The target is hypoxanthine phosphoribosyltransferase.

Target sequence: MLEKDIQEVLISEEQLQEKVAELGKQLTEEYQDKYPLAIGVLKGALPFMSDLIKRFDAYIELDFMDVSSYGNATVSSGEVKIIKDLNTSVEGRDILIVEDIIDSGKTLKYLVELFKYRKAKSIKIVTLLDKPTGRKVDLKADMVGFEVPDAFVVGYGLDYAEKYRNLPYIGVLKKEIYTT

Starting minibinder: SEREIRLKQLRDDYKYHQEMLAEAKKDLKNGTKERRKDAKGLIPFLEENLESLAARIRKLEAQQ

This is the structural model for those sequences.
């Protein structure tokens, strides 16, 4: 059904799971004694974060934020206050920001500056996908799953018009789907 | 109405960011070296967000 809209599989389910296991092991080695706070950036990071945390073999605390909070009607049901309402304070914490993809980096740079101002002890960025050619700010991920070409990718949380997030792989969306 | 709900949410968001900006500006003026550095990093993003929110509010108000 959904696969008819996919031009090609860019990153298979198996490749994703192998990489997530690798990243989880690396994070465990670095953070095992730090009790980090992992903050997932909804909605796209949900699949990646869900799989990643199951590969982190130490104490970890989780929280989430919705980056579409800039006055969107869906977000304004308290989403700006949800950023303030992070159930856990970032002050004094080792923070892991978990993202599905970094393209321009503007929103993510804002979050980094906000957490610095809120006195986070440390801030690192773990992203599944990186598209550095789209960067608009001085921002570099600390851990990257895959660098991807300038292609329209969906799946494993990544969407087009809220569709395809539920694909278990990363695929290139057929051009006729998004050029109408 | 959906428009009125959306306007209220945008105005609440604007006020929230406005309060953060005021706090950050106080730290820029009266804070330690570290607090001033962190405030300097944050303030441009708060100002950009406020400009964006103001524009969205004006556009929605013009729609009646």
């Amino acid at each position: 059904m959904l696969e008819k809209d996919i031009q090609e599989v860019l990153i298979s389910e198996e490749q994703l799971q192998e990489k997530v296991a690798e990243l989880g092991k690396q994070l465990t080695e670095e953070y095992q004694d730090k009790y980090p706070l992992a903050i997932g950036v909804l909605k796209g990071a949900l699949p990646f974060m869900s799989d990643l945390i199951k590969r982190f073999d130490a104490y970890i605390e989780l929280d989430f934020m919705d980056v579409s909070s800039y006055g969107n009607a869906t977000v304004s049901s308290g989403e700006v206050k949800i950023i303030k309402d992070l159930n856990t304070s970032v002050e004094g914490r080792d923070i892991l920001i978990v993202e599905d993809i970094i393209d321009s980096g503007k929103t993510l740079k804002y979050l980094v500056e906000l957490f610095k101002y809120r006195k986070a002890k440390s801030i690192k960025i773990v992203t599944l996908l990186d598209k550095p050619t789209g960067r608009k700010v001085d921002l570099k991920a600390d851990m990257v799953g895959f660098e991807v070409p300038d292609a329209f990718v969906v799946g494993y949380g990544l969407d087009y018009a809220e569709k395809y997030r539920n694909l278990p792989y990363i695929g290139v969306l057929k051009k006729e789907i998004y050029t109408t | 109405s959906e428009r009125e709900i959306r306007l209220k949410q945008l105005r609440d968001d604007y006020k929230y960011h406005q309060e953060m900006l005021a706090e950050a500006k106080k730290d820029l003026k009266n804070g330690t070296k570290e607090r001033r550095k962190d405030a300097k990093g944050l303030i441009p993003f708060l100002e950009e967000n406020l400009e964006s929110l103001a524009a969205r509010i004006r556009k929605l108000e013009a729609q009646q």

All structures and effects on binding described here are computational predictions, not measurements.

## Phe45 to Val, Leu53 to Phe

Changing Phe45 to Val and Leu53 to Phe, both in the binder's second helix, is predicted to improve binding. Val45 still meets the target's helical Tyr110 and Glu113 but gives up Lys109. The larger Phe53 keeps the target loop's Tyr70 and also reaches Glu79. Elsewhere, binder His17 gains Tyr110, while Leu42 loses Tyr110 and Leu114. Either substitution could explain the gain, and both pass into the new parent.

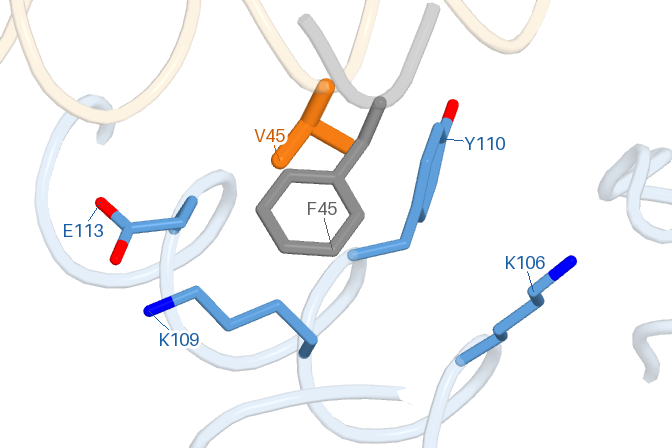
Phe45 to Val near target Lys109, Tyr110 and Glu113, with the old side chain gray, the new one orange and target residues blue. Only one of the repeated predictions is pictured each time, with dashes for its possible hydrogen bonds; the text counts only contacts that most of the models share.

## Ala24 to Val, Asn49 to Met

With Ala24 to Val and Asn49 to Met, the variant is predicted to bind more weakly. Val24, like alanine, rests against target Tyr117. Met49 touches target Val80 and Tyr110 but cannot make asparagine's hydrogen bond to the Val80 backbone. Binder Glu48 also loses its salt bridge to Lys106. New contacts from binder Leu46 and Ser52 apparently fail to compensate, and the parent stays.

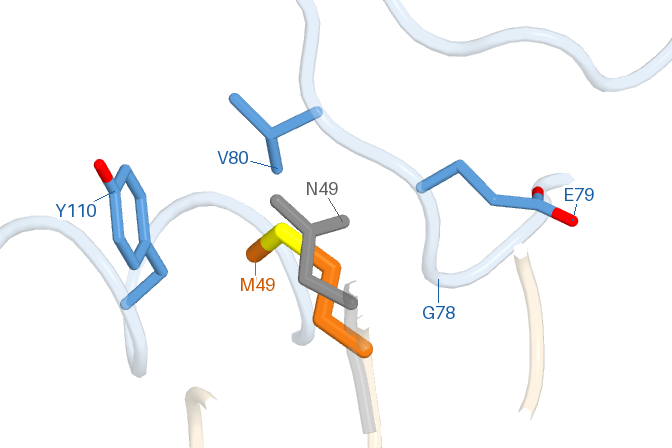
Asn49 to Met beside target Glu79, Val80 and Tyr110.

## Glu23 to Arg, Asn49 to Met

Pairing Glu23 to Arg with Asn49 to Met leaves predicted binding about the same. The bonds to target Val80 and Lys106 disappear again, as does position 23's backbone hydrogen bond to Tyr117. New packing may offset this: binder Tyr16, Met20 and Leu46 meet Ile82, Leu114 and Tyr110, respectively. Met49 therefore seems tolerable in some company, but neither substitution is kept.

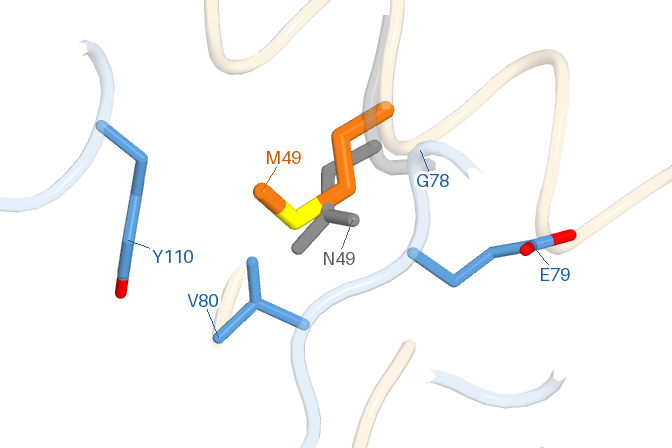
Asn49 to Met with target Gly78, Glu79, Val80 and Tyr110.

## Arg6 to Leu, Arg56 to Lys

The variant with Arg6 to Leu and Arg56 to Lys is predicted to bind more tightly. Arg6, in the first helix, had no stable contact, whereas leucine lays a nonpolar surface against target Tyr70. Lys56 drops a hydrogen bond to Ser77 but preserves the Tyr70 packing and Glu79 salt bridge, and binder Ser52 gains a hydrogen bond to Glu79. Better coverage of this loop plausibly helps, and the variant becomes the parent.

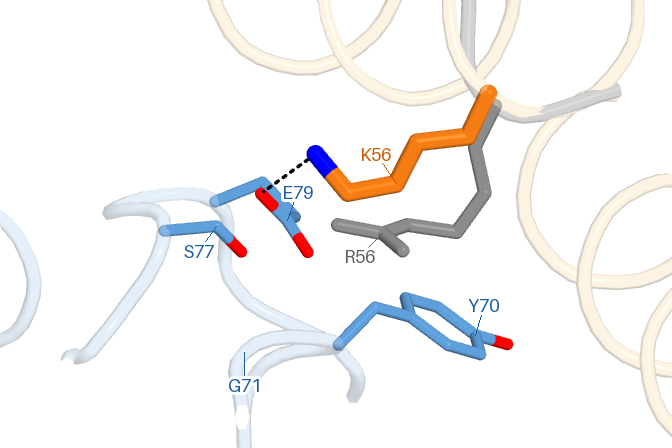
Arg56 to Lys near target Tyr70, Ser77 and Glu79.

## Leu10 to Lys, Glu23 to Gln

Substituting Leu10 to Lys and Glu23 to Gln is predicted to impair binding severely, leaving no reliable bound arrangement. In the parent, which is retained, Leu10 lies against target Tyr70. A charged lysine may suit that spot poorly, while glutamine could in principle keep position 23's backbone bond.

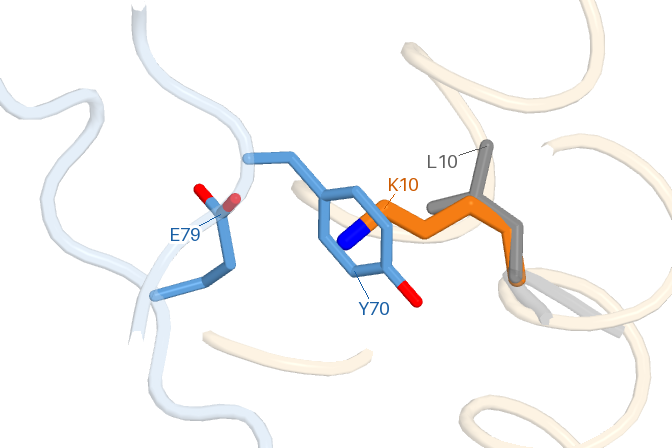
Leu10 to Lys, overlaid on the parent's pose, near target Tyr70 and Glu79.

## Met20 to Trp, Gly41 to Ser

Met20 to Trp plus Gly41 to Ser is predicted to bind far more weakly and is discarded. Met20 only grazed target Tyr110 and Leu114, and Gly41 only brushed Glu113. Both replacements add bulk facing the target helix, so crowding is possible, but no dependable structure emerges to confirm it.

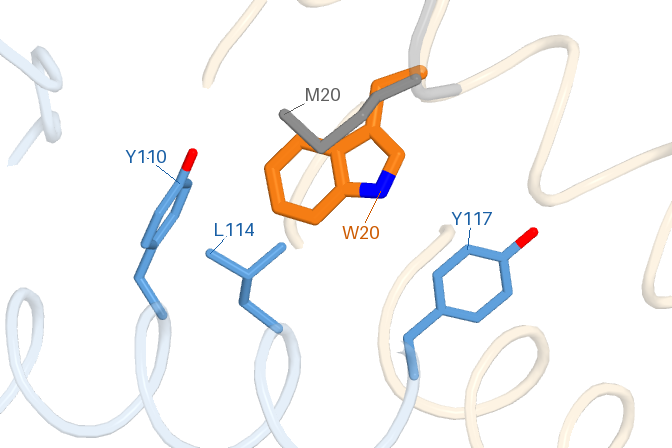
Met20 to Trp, overlaid on the parent's pose, near target Tyr110, Leu114 and Tyr117.

## Leu42 to Asp, Val45 to Ile

Together, Leu42 to Asp and Val45 to Ile are predicted to impair binding greatly. The binder docks differently, with both positions leaving the target helix: Asp42 hydrogen-bonds to Ser77, and Ile45 meets Tyr70, Glu79 and Val80. Aspartate probably disfavors leucine's old place beside the like-charged Glu113. The parent stands.

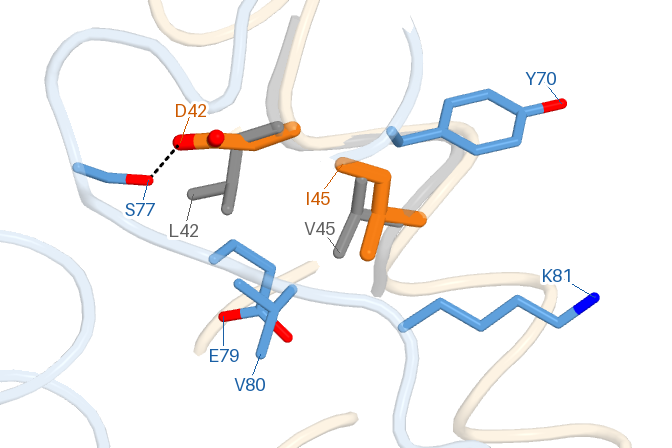
Val45 to Ile and Leu42 to Asp, with the old binder overlaid on the new pose, near target Tyr70, Ser77, Glu79 and Val80.

## Leu10 to Lys, Lys56 to Tyr

A variant carrying Leu10 to Lys and Lys56 to Tyr is predicted to bind much more weakly and is dropped. It has no convincing placement on the target. Both original residues touched target Tyr70, and tyrosine cannot replace the salt bridge to Glu79. Suspicion of Lys10 grows, though it is never tested alone.

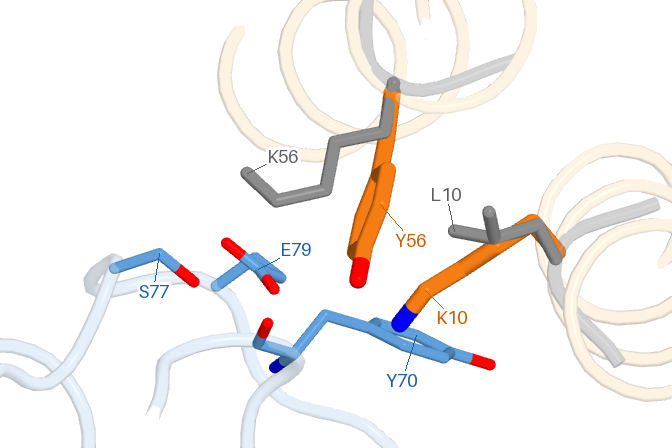
Lys56 to Tyr and Leu10 to Lys, overlaid on the parent's pose, near target Tyr70, Ser77 and Glu79.

## Leu46 to Phe, Ser52 to Asn

Leu46 to Phe with Ser52 to Asn is predicted to impair binding sharply, so the parent remains. Leu46 sat at the edge of target Tyr110, and Ser52 hydrogen-bonded to Glu79. The larger side chains may not fit, but without a trustworthy bound structure the cause is unclear.

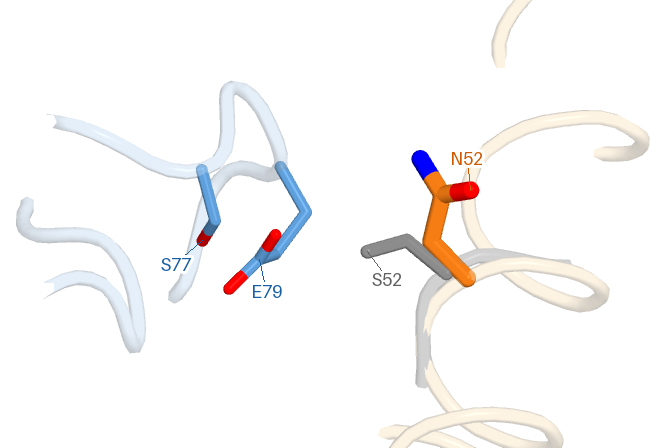
Ser52 to Asn, overlaid on the parent's pose, near target Ser77 and Glu79.

## Asp13 to His, Glu48 to Arg

After Asp13 to His and Glu48 to Arg, the binder is predicted to bind far more weakly, with no well-defined position. Asp13 hydrogen-bonded to target Tyr70, and Glu48 paired with Lys106. Arginine could turn that attraction into repulsion, while histidine may disturb the tyrosine bond. Neither carries forward.

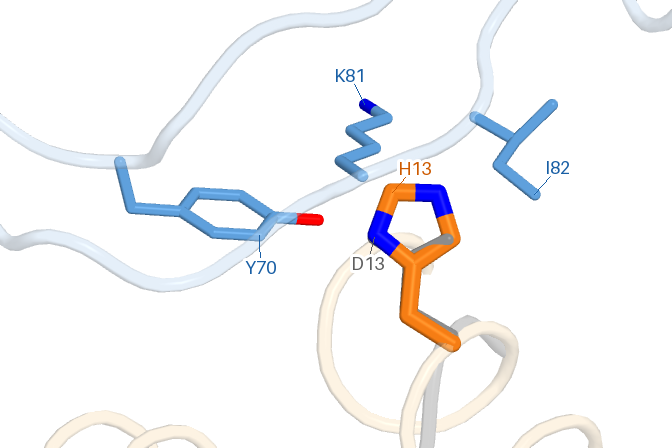
Asp13 to His, overlaid on the parent's pose, near target Tyr70, Lys81 and Ile82.

## Leu6 to Asn, Gly41 to Asn

Introducing Leu6 to Asn and Gly41 to Asn is predicted to impair binding heavily. Polar Asn6 loses leucine's hold on target Tyr70, while Asn41 hardly contacts Glu113. Binder Arg35 gains a hydrogen bond to Tyr117. The lost packing probably contributes but may not explain so large a drop. The parent is kept.

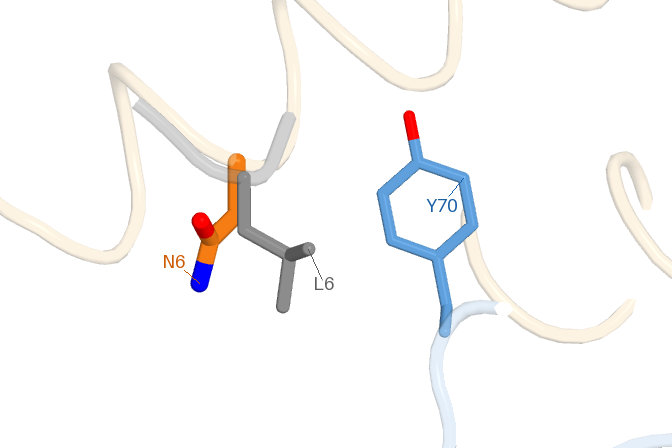
Leu6 to Asn beside target Tyr70.

## Leu6 to Phe, Glu23 to Asp

Leu6 to Phe alongside Glu23 to Asp has little predicted effect on binding, and the parent is unchanged. Phe6 still covers target Tyr70, and Asp23 retains the backbone hydrogen bond to Tyr117. Position 6 appears to accept either an aliphatic or an aromatic hydrophobe.

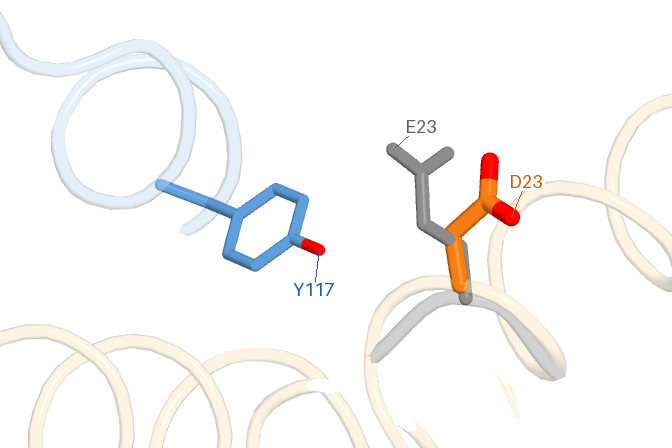
Glu23 to Asp beside target Tyr117.

## Leu42 to Met, Lys56 to Leu

Combining Leu42 to Met and Lys56 to Leu gives a variant predicted to bind much more weakly. Met42 adds target Tyr110 and Leu114 to its contacts, but Leu56 keeps only Tyr70, forfeiting the Glu79 salt bridge. The hydrogen bonds from binder residues 23 and 52 vanish too. These polar losses seem to outweigh the extra packing, and the variant is set aside.

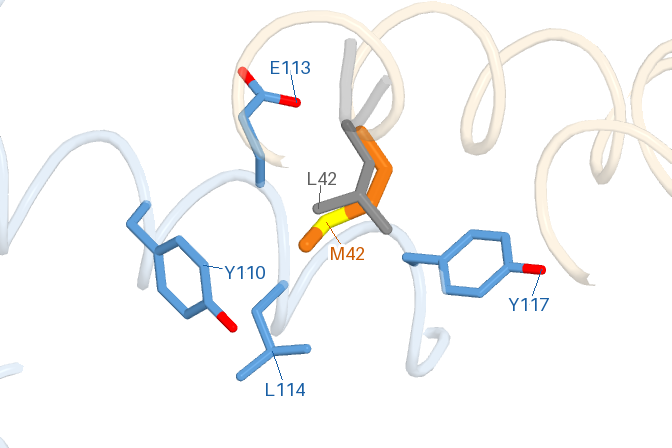
Leu42 to Met among target Tyr110, Glu113, Leu114 and Tyr117.

## Glu23 to Asp, Gly41 to Leu

Glu23 to Asp and Gly41 to Leu are predicted to impair binding drastically, yielding no credible complex. Since Asp23 was tolerated earlier, Leu41 is the likelier cause, perhaps by crowding target Glu113. The parent continues.

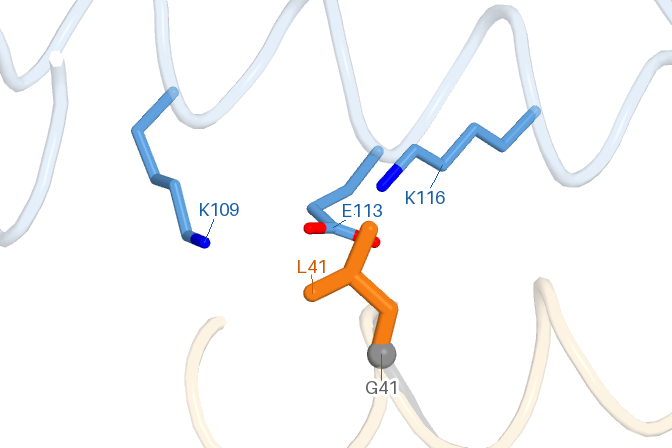
Gly41 to Leu, overlaid on the parent's pose, near target Lys109, Glu113 and Lys116.

## Leu6 to Lys, Asn49 to Glu

With Leu6 to Lys and Asn49 to Glu, the variant is predicted to bind far more weakly. Lys6 loses target Tyr70. Glu49 keeps asparagine's contacts, including the Val80 backbone bond, but brings negative charge beside Glu79. Binder Lys56 packs closer to Glu79, while Ser52 loses its hydrogen bond there. Lost packing and repulsion may both contribute, and neither substitution is adopted.

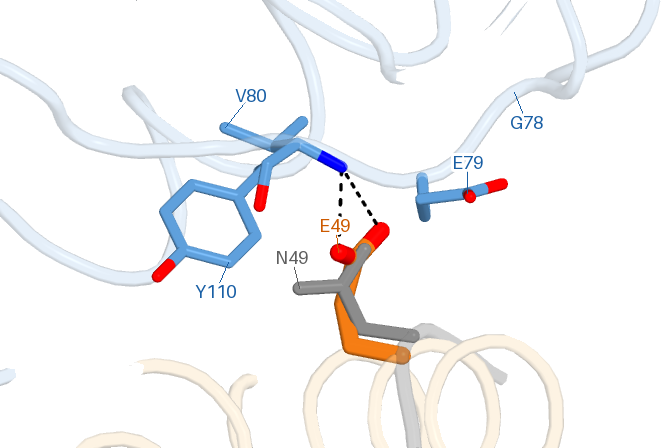
Asn49 to Glu beside target Glu79, Val80 and Tyr110.

## What this target wants

The best design carries Arg6 to Leu, Phe45 to Val, Leu53 to Phe and Arg56 to Lys. It is predicted to bind far more tightly than the start, with a confidently modelled interface.

Final sequence: SEREILLKQLRDDYKYHQEMLAEAKKDLKNGTKERRKDAKGLIPVLEENLESFAAKIRKLEAQQ

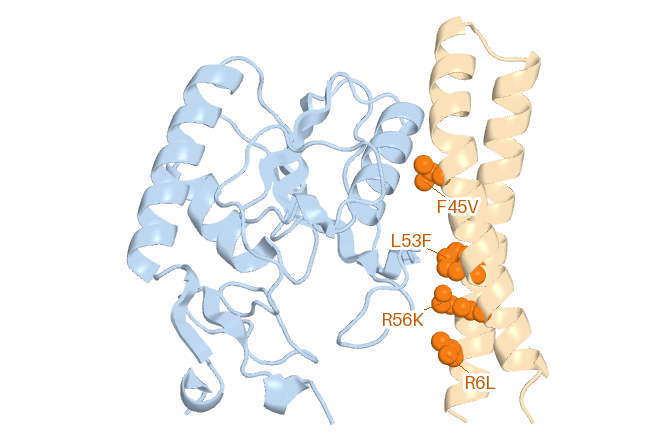
The final complex, with the target pale blue, the binder pale orange and side chains that differ from the start as orange spheres.

At the target's loop, the predictions favor surrounding Tyr70 with hydrophobic binder residues at 6, 10 and 53, plus a hydrogen bond from Asp13. Target Glu79 suits a positive charge at 56 and a small hydroxyl at 52, while neutral Asn49 bonds to the Val80 backbone.

Along the target's helix, they favor nonpolar Leu42 and Val45 across Tyr110, Glu113 and Tyr117, with His17 bonding to Tyr110 and acidic Glu48 facing Lys106. Binder Ala24, Asp27, Arg35 and Asp38 enclose Tyr117, while position 23 contributes through its backbone and tolerates some variation.

Because substitutions came in pairs, individual effects remain inferences. The predictions argue against polar residues at 6 and 10, any side chain at Gly41, removing the positive charge at 56, and placing like charges opposite the target's Glu79, Lys106 or Glu113.